# A minibinder against a bacterial RNase

The starting design is a 65-residue minibinder directed at an RNase from *Parenemella sanctibonifatiensis*.

Target sequence, possibly one domain of the protein: MPAAHLSGVPGGEVRPRPGDRVALRMSKWDGSPHWATDFTYLGRDEAGHWLGGAVGERLWRPGADFGSAIAWVRCVPDLEGWIATIDQPPHLVHHYVDIATPPLWQPTAEGWLVSSVDLDLDVVRDRRLREGHDDVVWVDDRDEFAEHQRRFNYPAPLIARAEHDCDTVEQRVRDRVHPFGDRGDRWLADWVAAAGQPWNPATPEGQP

Starting binder: MSYADIDIEAMTREEKIEVLREADERYGLGYTDEKIESASDEKLERMIYKHSFAGGFLEILKRFR

Folding the sequences together gives this model.
């Protein structure tokens, strides 16, 4: 199994390029499969690598298999313990951030494989569509995190890091610190505008 | 009718549970009866918000409003 870690690979000879296919494969701590999704590589900025998910694209895991009703983007940091999602309306969630192990990138015949271990905690910002209502930020699945600490025997350093990353991400989402502000929304808007066309970014890093 | 027209917070607990069970039947979300039945009203609302990602969820929600 190649262990080529391509996270934040400035100057690396092998790196994703805009338009490449990217398979994101999550697992649980025991190695069992979790969500599988496929994306178009959009580019990168200082927050990380950006991936575009198309309307109708398959999402699956054991016991679940359906298509997305919306277009979406994901931000995959180089070395941080989370993977962010920004969702198109009419989805009632604006930001969905998975607390996870730092992602590992591997080249494949079809493009790229990104793997990470889901650590249960999620930071969510909803999308209040009714006038006069503010959006709400919350941390989800704290109970599942507690159960999995026992069930999967999470090491204490993993627990501590997941909690720290969750607290940090929660504050970034509340404060709309990139990628959770206008620039993240711009990645999504530009992906949506490309609708079915080859991704052709304005900069070498893939930024719209 | 759109999501903007539906006041999820005004749904009864029983309506929220029924929406989530139908969504689980359609999409296979992995919810056990115990997990749904033990969830707080706030948790059920958050679960409903999260599932608007799946195609056809709005039509499920409309049947309970």
């Amino acid at each position: 199994m190649p262990a080529a870690h391509l996270s934040g690979v400035p100057g690396g000879e092998v790196r994703p390029r805009p338009g490449d296919r990217v398979a994101l494969r999550m697992s649980k701590w025991d190695g069992s499969p979790h969500w599988a999704t496929d994306f178009t590589y959009l580019g990168r900025d200082e927050a990380g690598h950006w991936l575009g998910g198309a309307v109708g694209e398959r999402l699956w895991r054991p016991g679940a298999d359906f298509g997305s009703a919306i277009a979406w983007v994901r931000c995959v940091p180089d070395l941080e313990g989370w993977i962010a999602t920004i969702d198109q309306p009419p989805h009632l969630v604006h930001h969905y951030v998975d607390i996870a192990t730092p992602p590992l990138w591997q080249p494949t015949a079809e493009g790229w494989l990104v793997s990470s271990v889901d650590l249960d905690l999620d930071v969510v910002r909803d999308r209040r569509l009714r006038e006069g209502h503010d959006d709400v930020v919350w941390v989800d699945d704290r109970d599942e995190f507690a159960e999995h600490q026992r069930r999967f025997n999470y090491p204490a350093p993993l627990i501590a890091r997941a909690e720290h990353d969750c607290d940090t991400v929660e504050q970034r989402v509340r404060d709309r610190v990139h990628p959770f502000g206008d620039r993240g929304d711009r990645w999504l808007a530009d992906w949506v505008a490309a609708a079915g066309q080859p991704w052709n970014p304005a900069t070498p890093e893939g930024q719209p | 009718m759109s999501y903007a027209d539906i006041d999820i917070e005004a749904m009864t607990r029983e309506e929220k549970i029924e929406v989530l069970r139908e969504a689980d039947e359609r999409y296979g979300l992995g919810y056990t009866d115990e997990k749904i039945e033990s969830a707080s009203d706030e948790k059920l609302e958050r679960m409903i918000y999260k599932h608007s990602f799946a195609g056809g969820f709005l039509e499920i929600l409309k049947r309970f409003r």

All structures and outcomes described here are computed predictions, and none has been checked by experiment.

The binder sits mainly on its third helix and the following loop. Its K43 and K50 form salt bridges to an acidic patch around target D140, while Y49 and S52 lie against target L92. In the loop, F53 rests among target L59, S68, I70, W72, D87 and H91. Binder Y27 and A54 meet target F66, and binder D7 and E9 pair with target R130 and R128, respectively.

Each variant is built on and compared with the best design so far, called the reference. Mutations always refer to the binder.

## 1. S52V

S52, in the third helix, hydrogen-bonds to target H91 and the backbone of L92. With valine here, the variant scores far below the reference.

No reliable pose emerges. Valine has no hydroxyl, which suggests that this arrangement depends on the serine's hydrogen bonding.

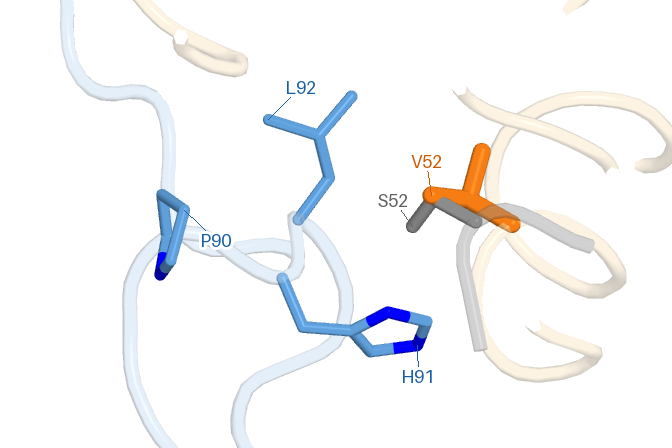
S52V beside target P90, H91 and L92, with the old side chain gray, the new one orange and target residues blue. These views use one predicted model apiece and draw its polar contacts as dashes; the description keeps to bonds found in a majority of the models.

## 2. F53E

Glutamate replaces the loop phenylalanine that nestles against target L59, I70 and W72. Predicted affinity is lower.

E53 keeps the backbone hydrogen bonds to target A69 and H91, but loses most of the packing and brings a negative charge near target D87. Both changes probably contribute.

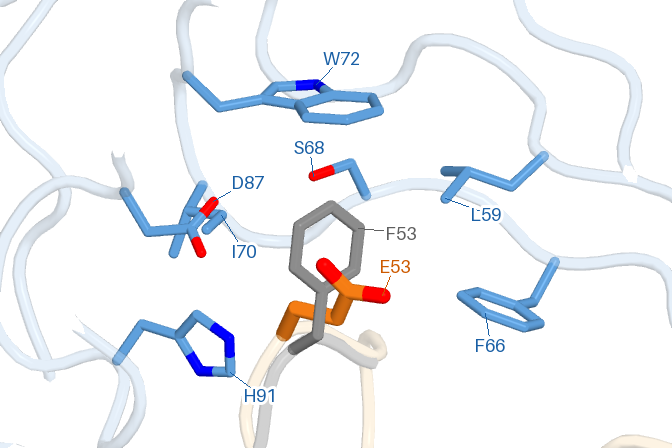
F53E among target L59, I70, W72, D87 and H91.

## 3. G28N, K43P and Y49W

Loop residue G28 grazes target G63 and A64, and K43 pairs with target D140 and D141. Y49 lies against target L92, D126 and R128, hydrogen-bonding to the arginine. The variant ranks far worse.

N28 gains a backbone hydrogen bond to target R61, but P43 loses the salt bridges, and W49 keeps its packing without the hydrogen bond. Proline may also disturb the third helix, although no single mutation can be blamed.

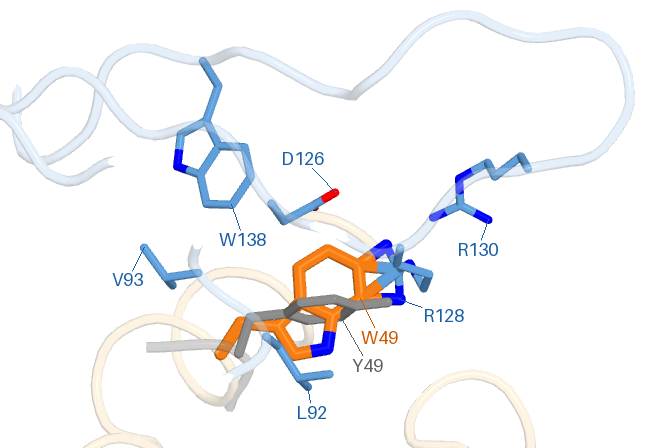
Y49W with target L92, D126, R128 and R130.

## 4. Y27F

Y27, in the first helix, leans on target F66, and this mutation removes only its hydroxyl. The variant scores above the reference, so Y27F is carried forward.

F27 makes the same contact, leaving the gain without a clear explanation. A wholly nonpolar ring may simply suit its aromatic neighbor better.

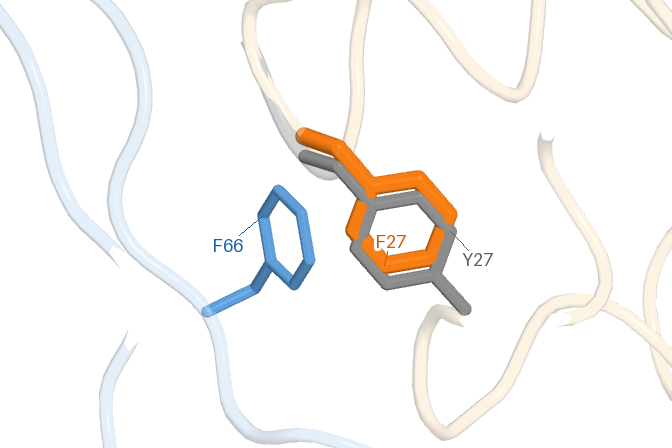
Y27F next to target F66.

## 5. D7E, K43R and K50N

In the reference, loop residue D7 only brushes target R130. K43 pairs with target D140 and D141, and K50 contacts target Y96 and pairs with D140. Predicted affinity is far lower after these mutations.

The binder cannot be placed with confidence. Removing a positive charge beside the acidic patch is a plausible cause, but K50N is not tested alone.

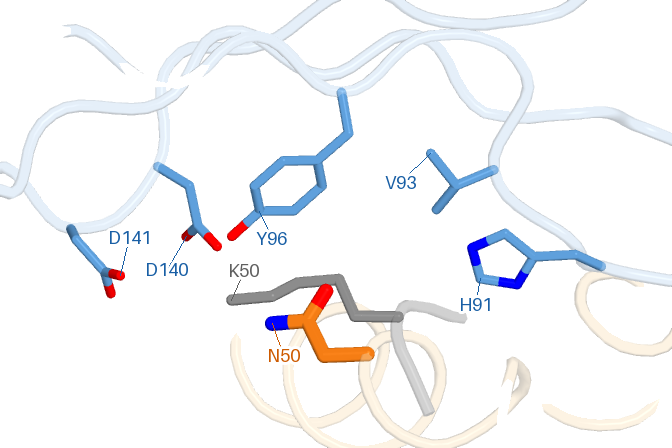
K50N laid onto the reference pose, near target Y96, D140 and D141.

## 6. L29D, Y49H and A54D

The loop backbone at L29 hydrogen-bonds to target R61, Y49 contacts target L92, D126 and R128, and A54 touches target F66. This combination scores far below the reference.

D29 forms a salt bridge with target R61, H49 loses contact with target R128, and D54 sits against target F66. A carboxylate on that nonpolar ring may be costly, though the effects cannot be separated.

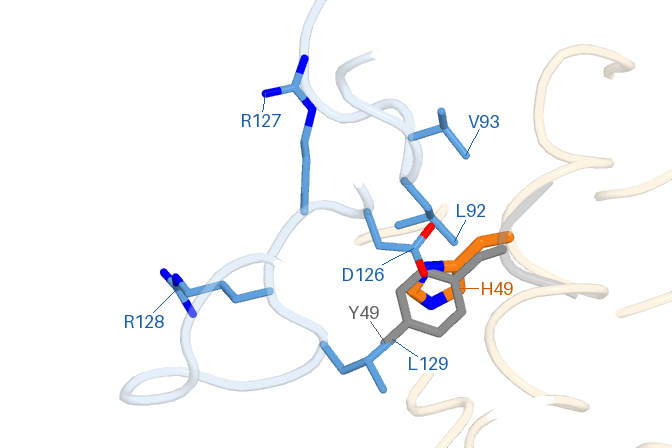
Y49H with target L92, D126 and R128.

## 7. M11Y, Y49D and A54M

Loop residue M11 has no lasting target contact. Y49 lies against target L92, D126 and R128, and A54 against target F66. The variant ranks better, and all three mutations enter the reference.

The pose shifts. D49 still touches target L92 and forms a salt bridge with R130, despite the nearby like charge of target D126. M54 meets target F66, while Y11 finds no steady partner. Binder E9 gains a hydrogen bond to the backbone of target E131, and S52 loses its bond to target L92. The new charge pair and the larger nonpolar side chain at 54 may both help, but neither is isolated.

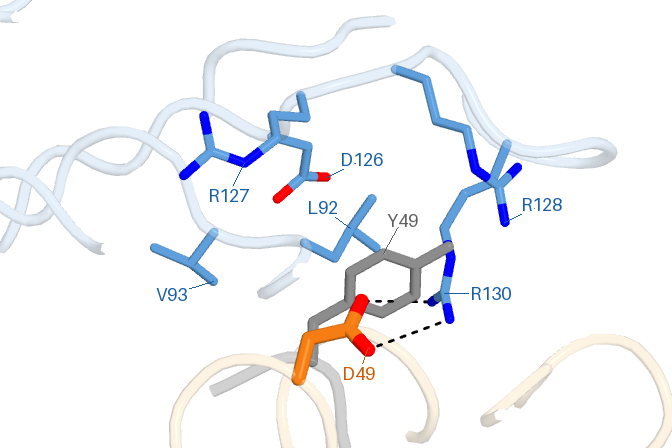
Y49D with target L92, D126, R128 and R130.

## 8. R46Q

R46, in the third helix, lies against target H133 and W138 and hydrogen-bonds to the backbone of D135. Glutamine lowers the predicted affinity.

Q46 retains only the contact with target W138. Arginine's reach and flat, hydrogen-donating guanidinium group probably let it span this site.

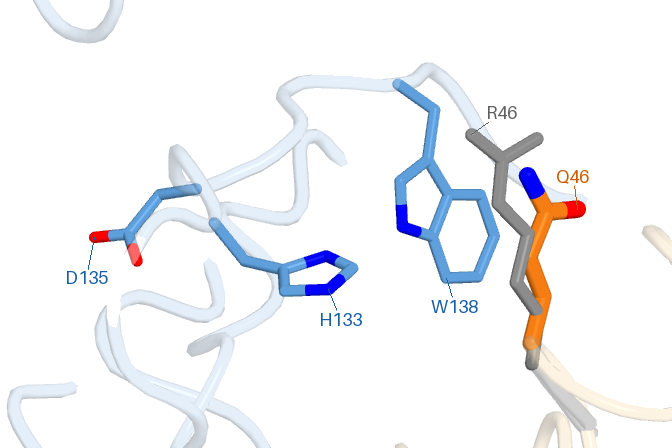
R46Q beside target H133, D135 and W138.

## 9. S52V

Valine again replaces S52, which now makes only glancing contact with target H91. The variant scores above the reference and takes its place.

V52 touches that histidine just as lightly, so the contacts do not explain the gain. The contrast with variant 1 probably reflects the shifted pose, in which serine no longer has hydrogen bonds to the target to lose.

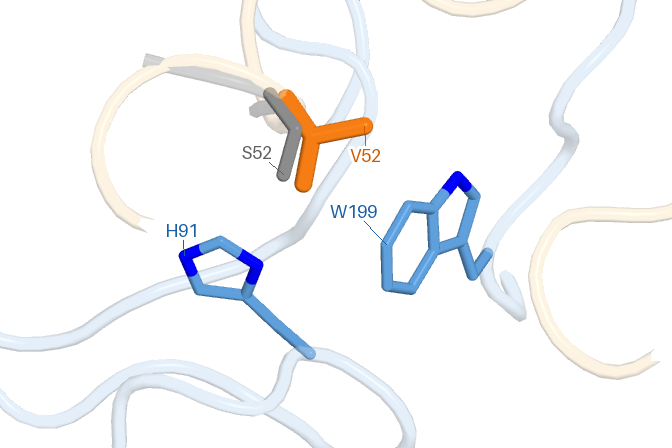
S52V near target H91 and W199.

## 10. R26V

R26, in the first helix, rests against target E205. The valine variant ranks about level with the reference and is not kept.

V26 has no stable target contact, suggesting that the arginine's contact contributes little.

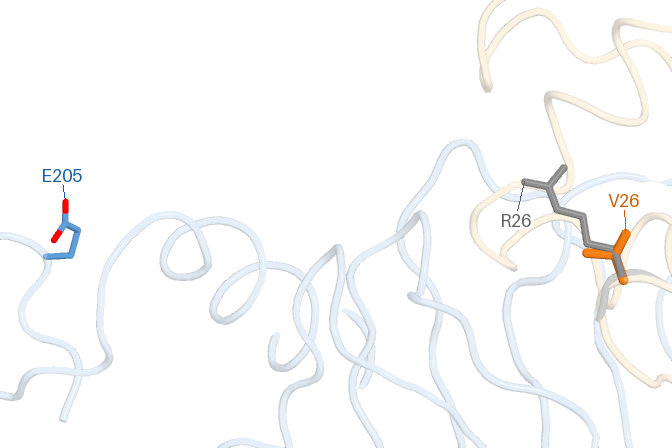
R26V with target E205.

## 11. E45D

E45, in the third helix, hydrogen-bonds to target H133. Shortening it to aspartate leaves predicted affinity about the same, and the reference stands.

D45 preserves the bond and lies against target R130 and H133, so the shorter side chain apparently reaches far enough.

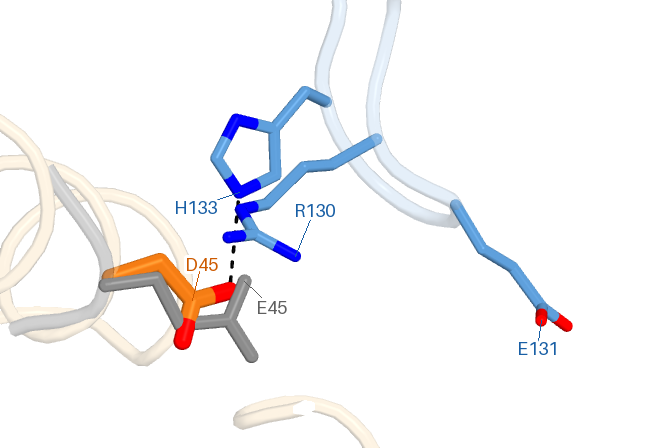
E45D beside target R130, E131 and H133.

## 12. E45N

The same glutamate, bonded to target H133, becomes a neutral asparagine. The variant scores on a par with the reference, which keeps E45.

N45 makes the same contacts as D45. All three residues hydrogen-bond to the histidine, so negative charge seems unnecessary here.

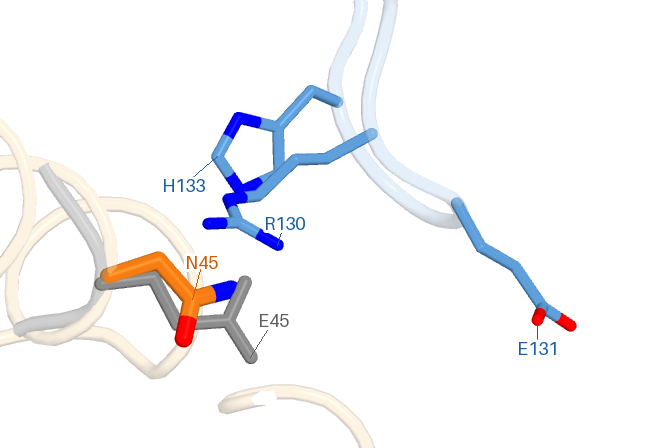
E45N beside target R130, E131 and H133.

## 13. Y3D

Y3, in the N-terminal loop, now lies against target H91 and W199. With aspartate, the design ranks far worse.

D3 makes no lasting contact. A short, charged side chain probably cannot replace the broad surface that tyrosine offers these rings.

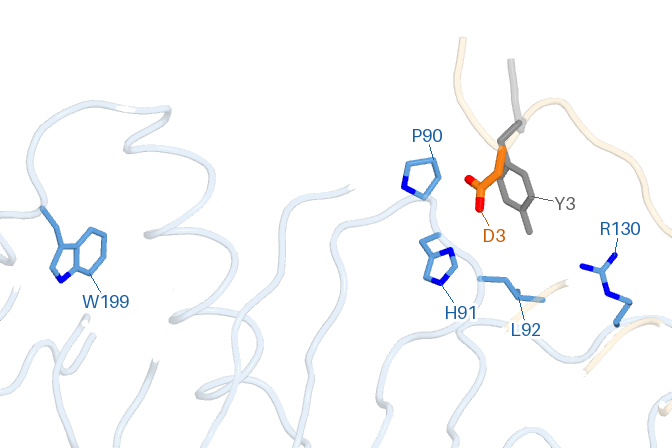
Y3D with target P90, H91, L92 and W199.

## 14. I8W

Tryptophan replaces loop residue I8, which touches target R130. Predicted affinity hardly moves, and I8 stays.

W8 meets the same arginine. Binder I6 and L29 gain backbone hydrogen bonds to the target, while E9 loses its salt bridges, so gains and losses may cancel.

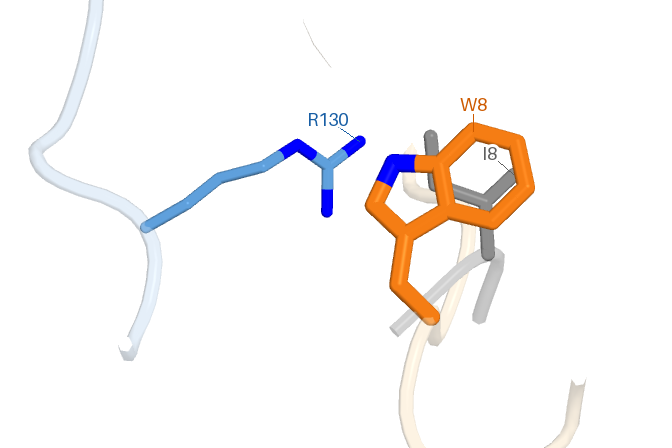
I8W next to target R130.

## 15. K35R

K35, in the second helix, forms a salt bridge with target D143. The arginine variant ranks about the same and is not adopted.

R35 pairs with target D141, D143 and E144. The added bridges may only repay the cost of taking charged groups out of water.

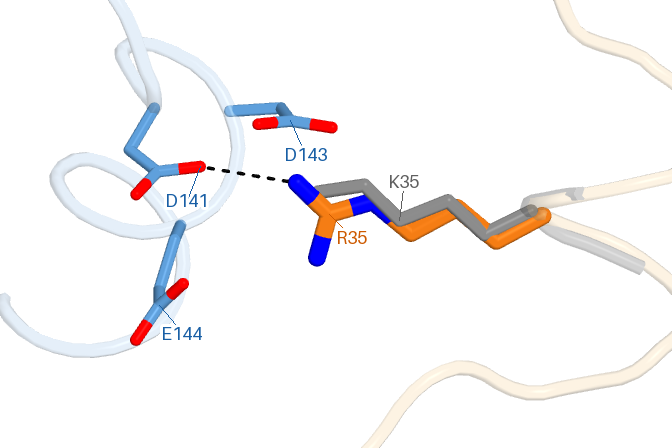
K35R with target D141, D143 and E144.

## 16. V52L

V52, which skims target H91, grows to leucine. The variant scores alongside the reference, and valine remains.

L52 is also only in light contact, so its extra bulk apparently finds nothing useful to fill.

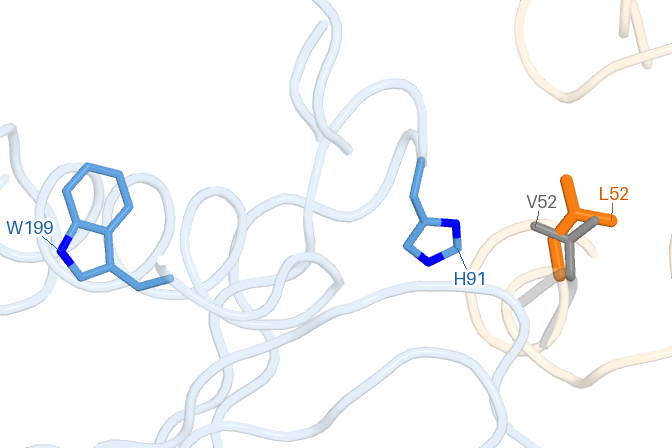
V52L near target H91 and W199.

## 17. Y3L, L29M and F53Q

Y3 contacts target H91 and W199, L29 grazes target R61, and F53 sits among target L59, F66, S68 and I70. Predicted affinity is far lower for this variant.

L3 loses target W199, and M29 remains marginal. Q53 keeps only target I70 and the backbone bond to A69. Lost aromatic packing is the likely cause, consistent with variants 2 and 13, though each mutation's share is unknown.

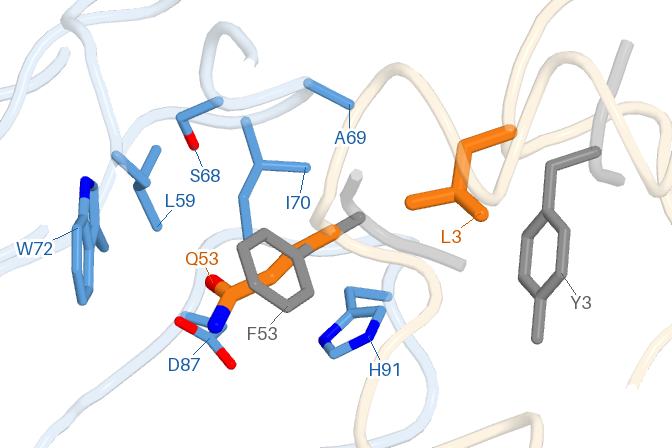
F53Q and Y3L with target L59, S68, A69, I70 and H91.

## 18. I8L, R26Q and K35H

I8 touches target R130, R26 touches target E205, and K35 pairs with target D143. Together the mutations score far below the reference.

No dependable pose is available to explain this. Each position tolerates a different single mutation, but K35R preserves a charge that histidine largely lacks. That loss, or the combination, may be responsible.

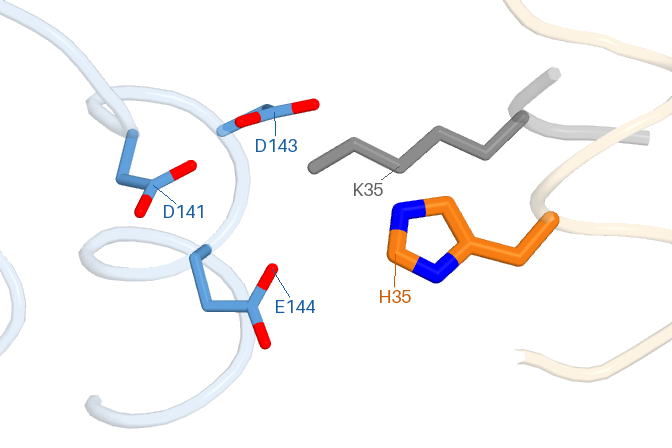
K35H with target D141, D143 and E144.

## The final design and what the target favors

The best design is variant 9, carrying M11Y, Y27F, Y49D, S52V and A54M. It ranks far better than the start, and its interface is predicted with confidence.

Final binder: MSYADIDIEAYTREEKIEVLREADERFGLGYTDEKIESASDEKLERMIDKHVFMGGFLEILKRFR

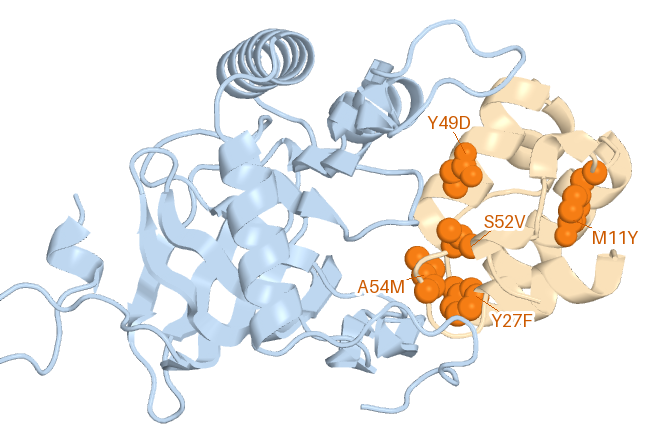
The final complex, with the target pale blue, the binder pale orange and side chains that differ from the start as orange spheres.

The predictions favor aromatic side chains at binder position 53, against target L59, F66 and I70, and at position 3, against target H91 and W199. They also favor arginine at 46, spanning target H133, D135 and W138, and phenylalanine at 27, beside target F66. Support is less direct for methionine at 54, aspartate at 49 facing target R130, and positive charges at 35, 43 and 50 facing target D140, D141 and D143.

Positions 8, 26 and 45 allow some variation, and extra salt bridges do not necessarily raise predicted affinity. Position 52 appears to depend on the pose, favoring serine where it can hydrogen-bond and valine or leucine where it does not. The changes to avoid, by these predictions, are acidic or small polar replacements for the aromatics at 3 and 53, a shorter neutral residue at 46, and probably any loss of positive charge opposite the target's acidic patch.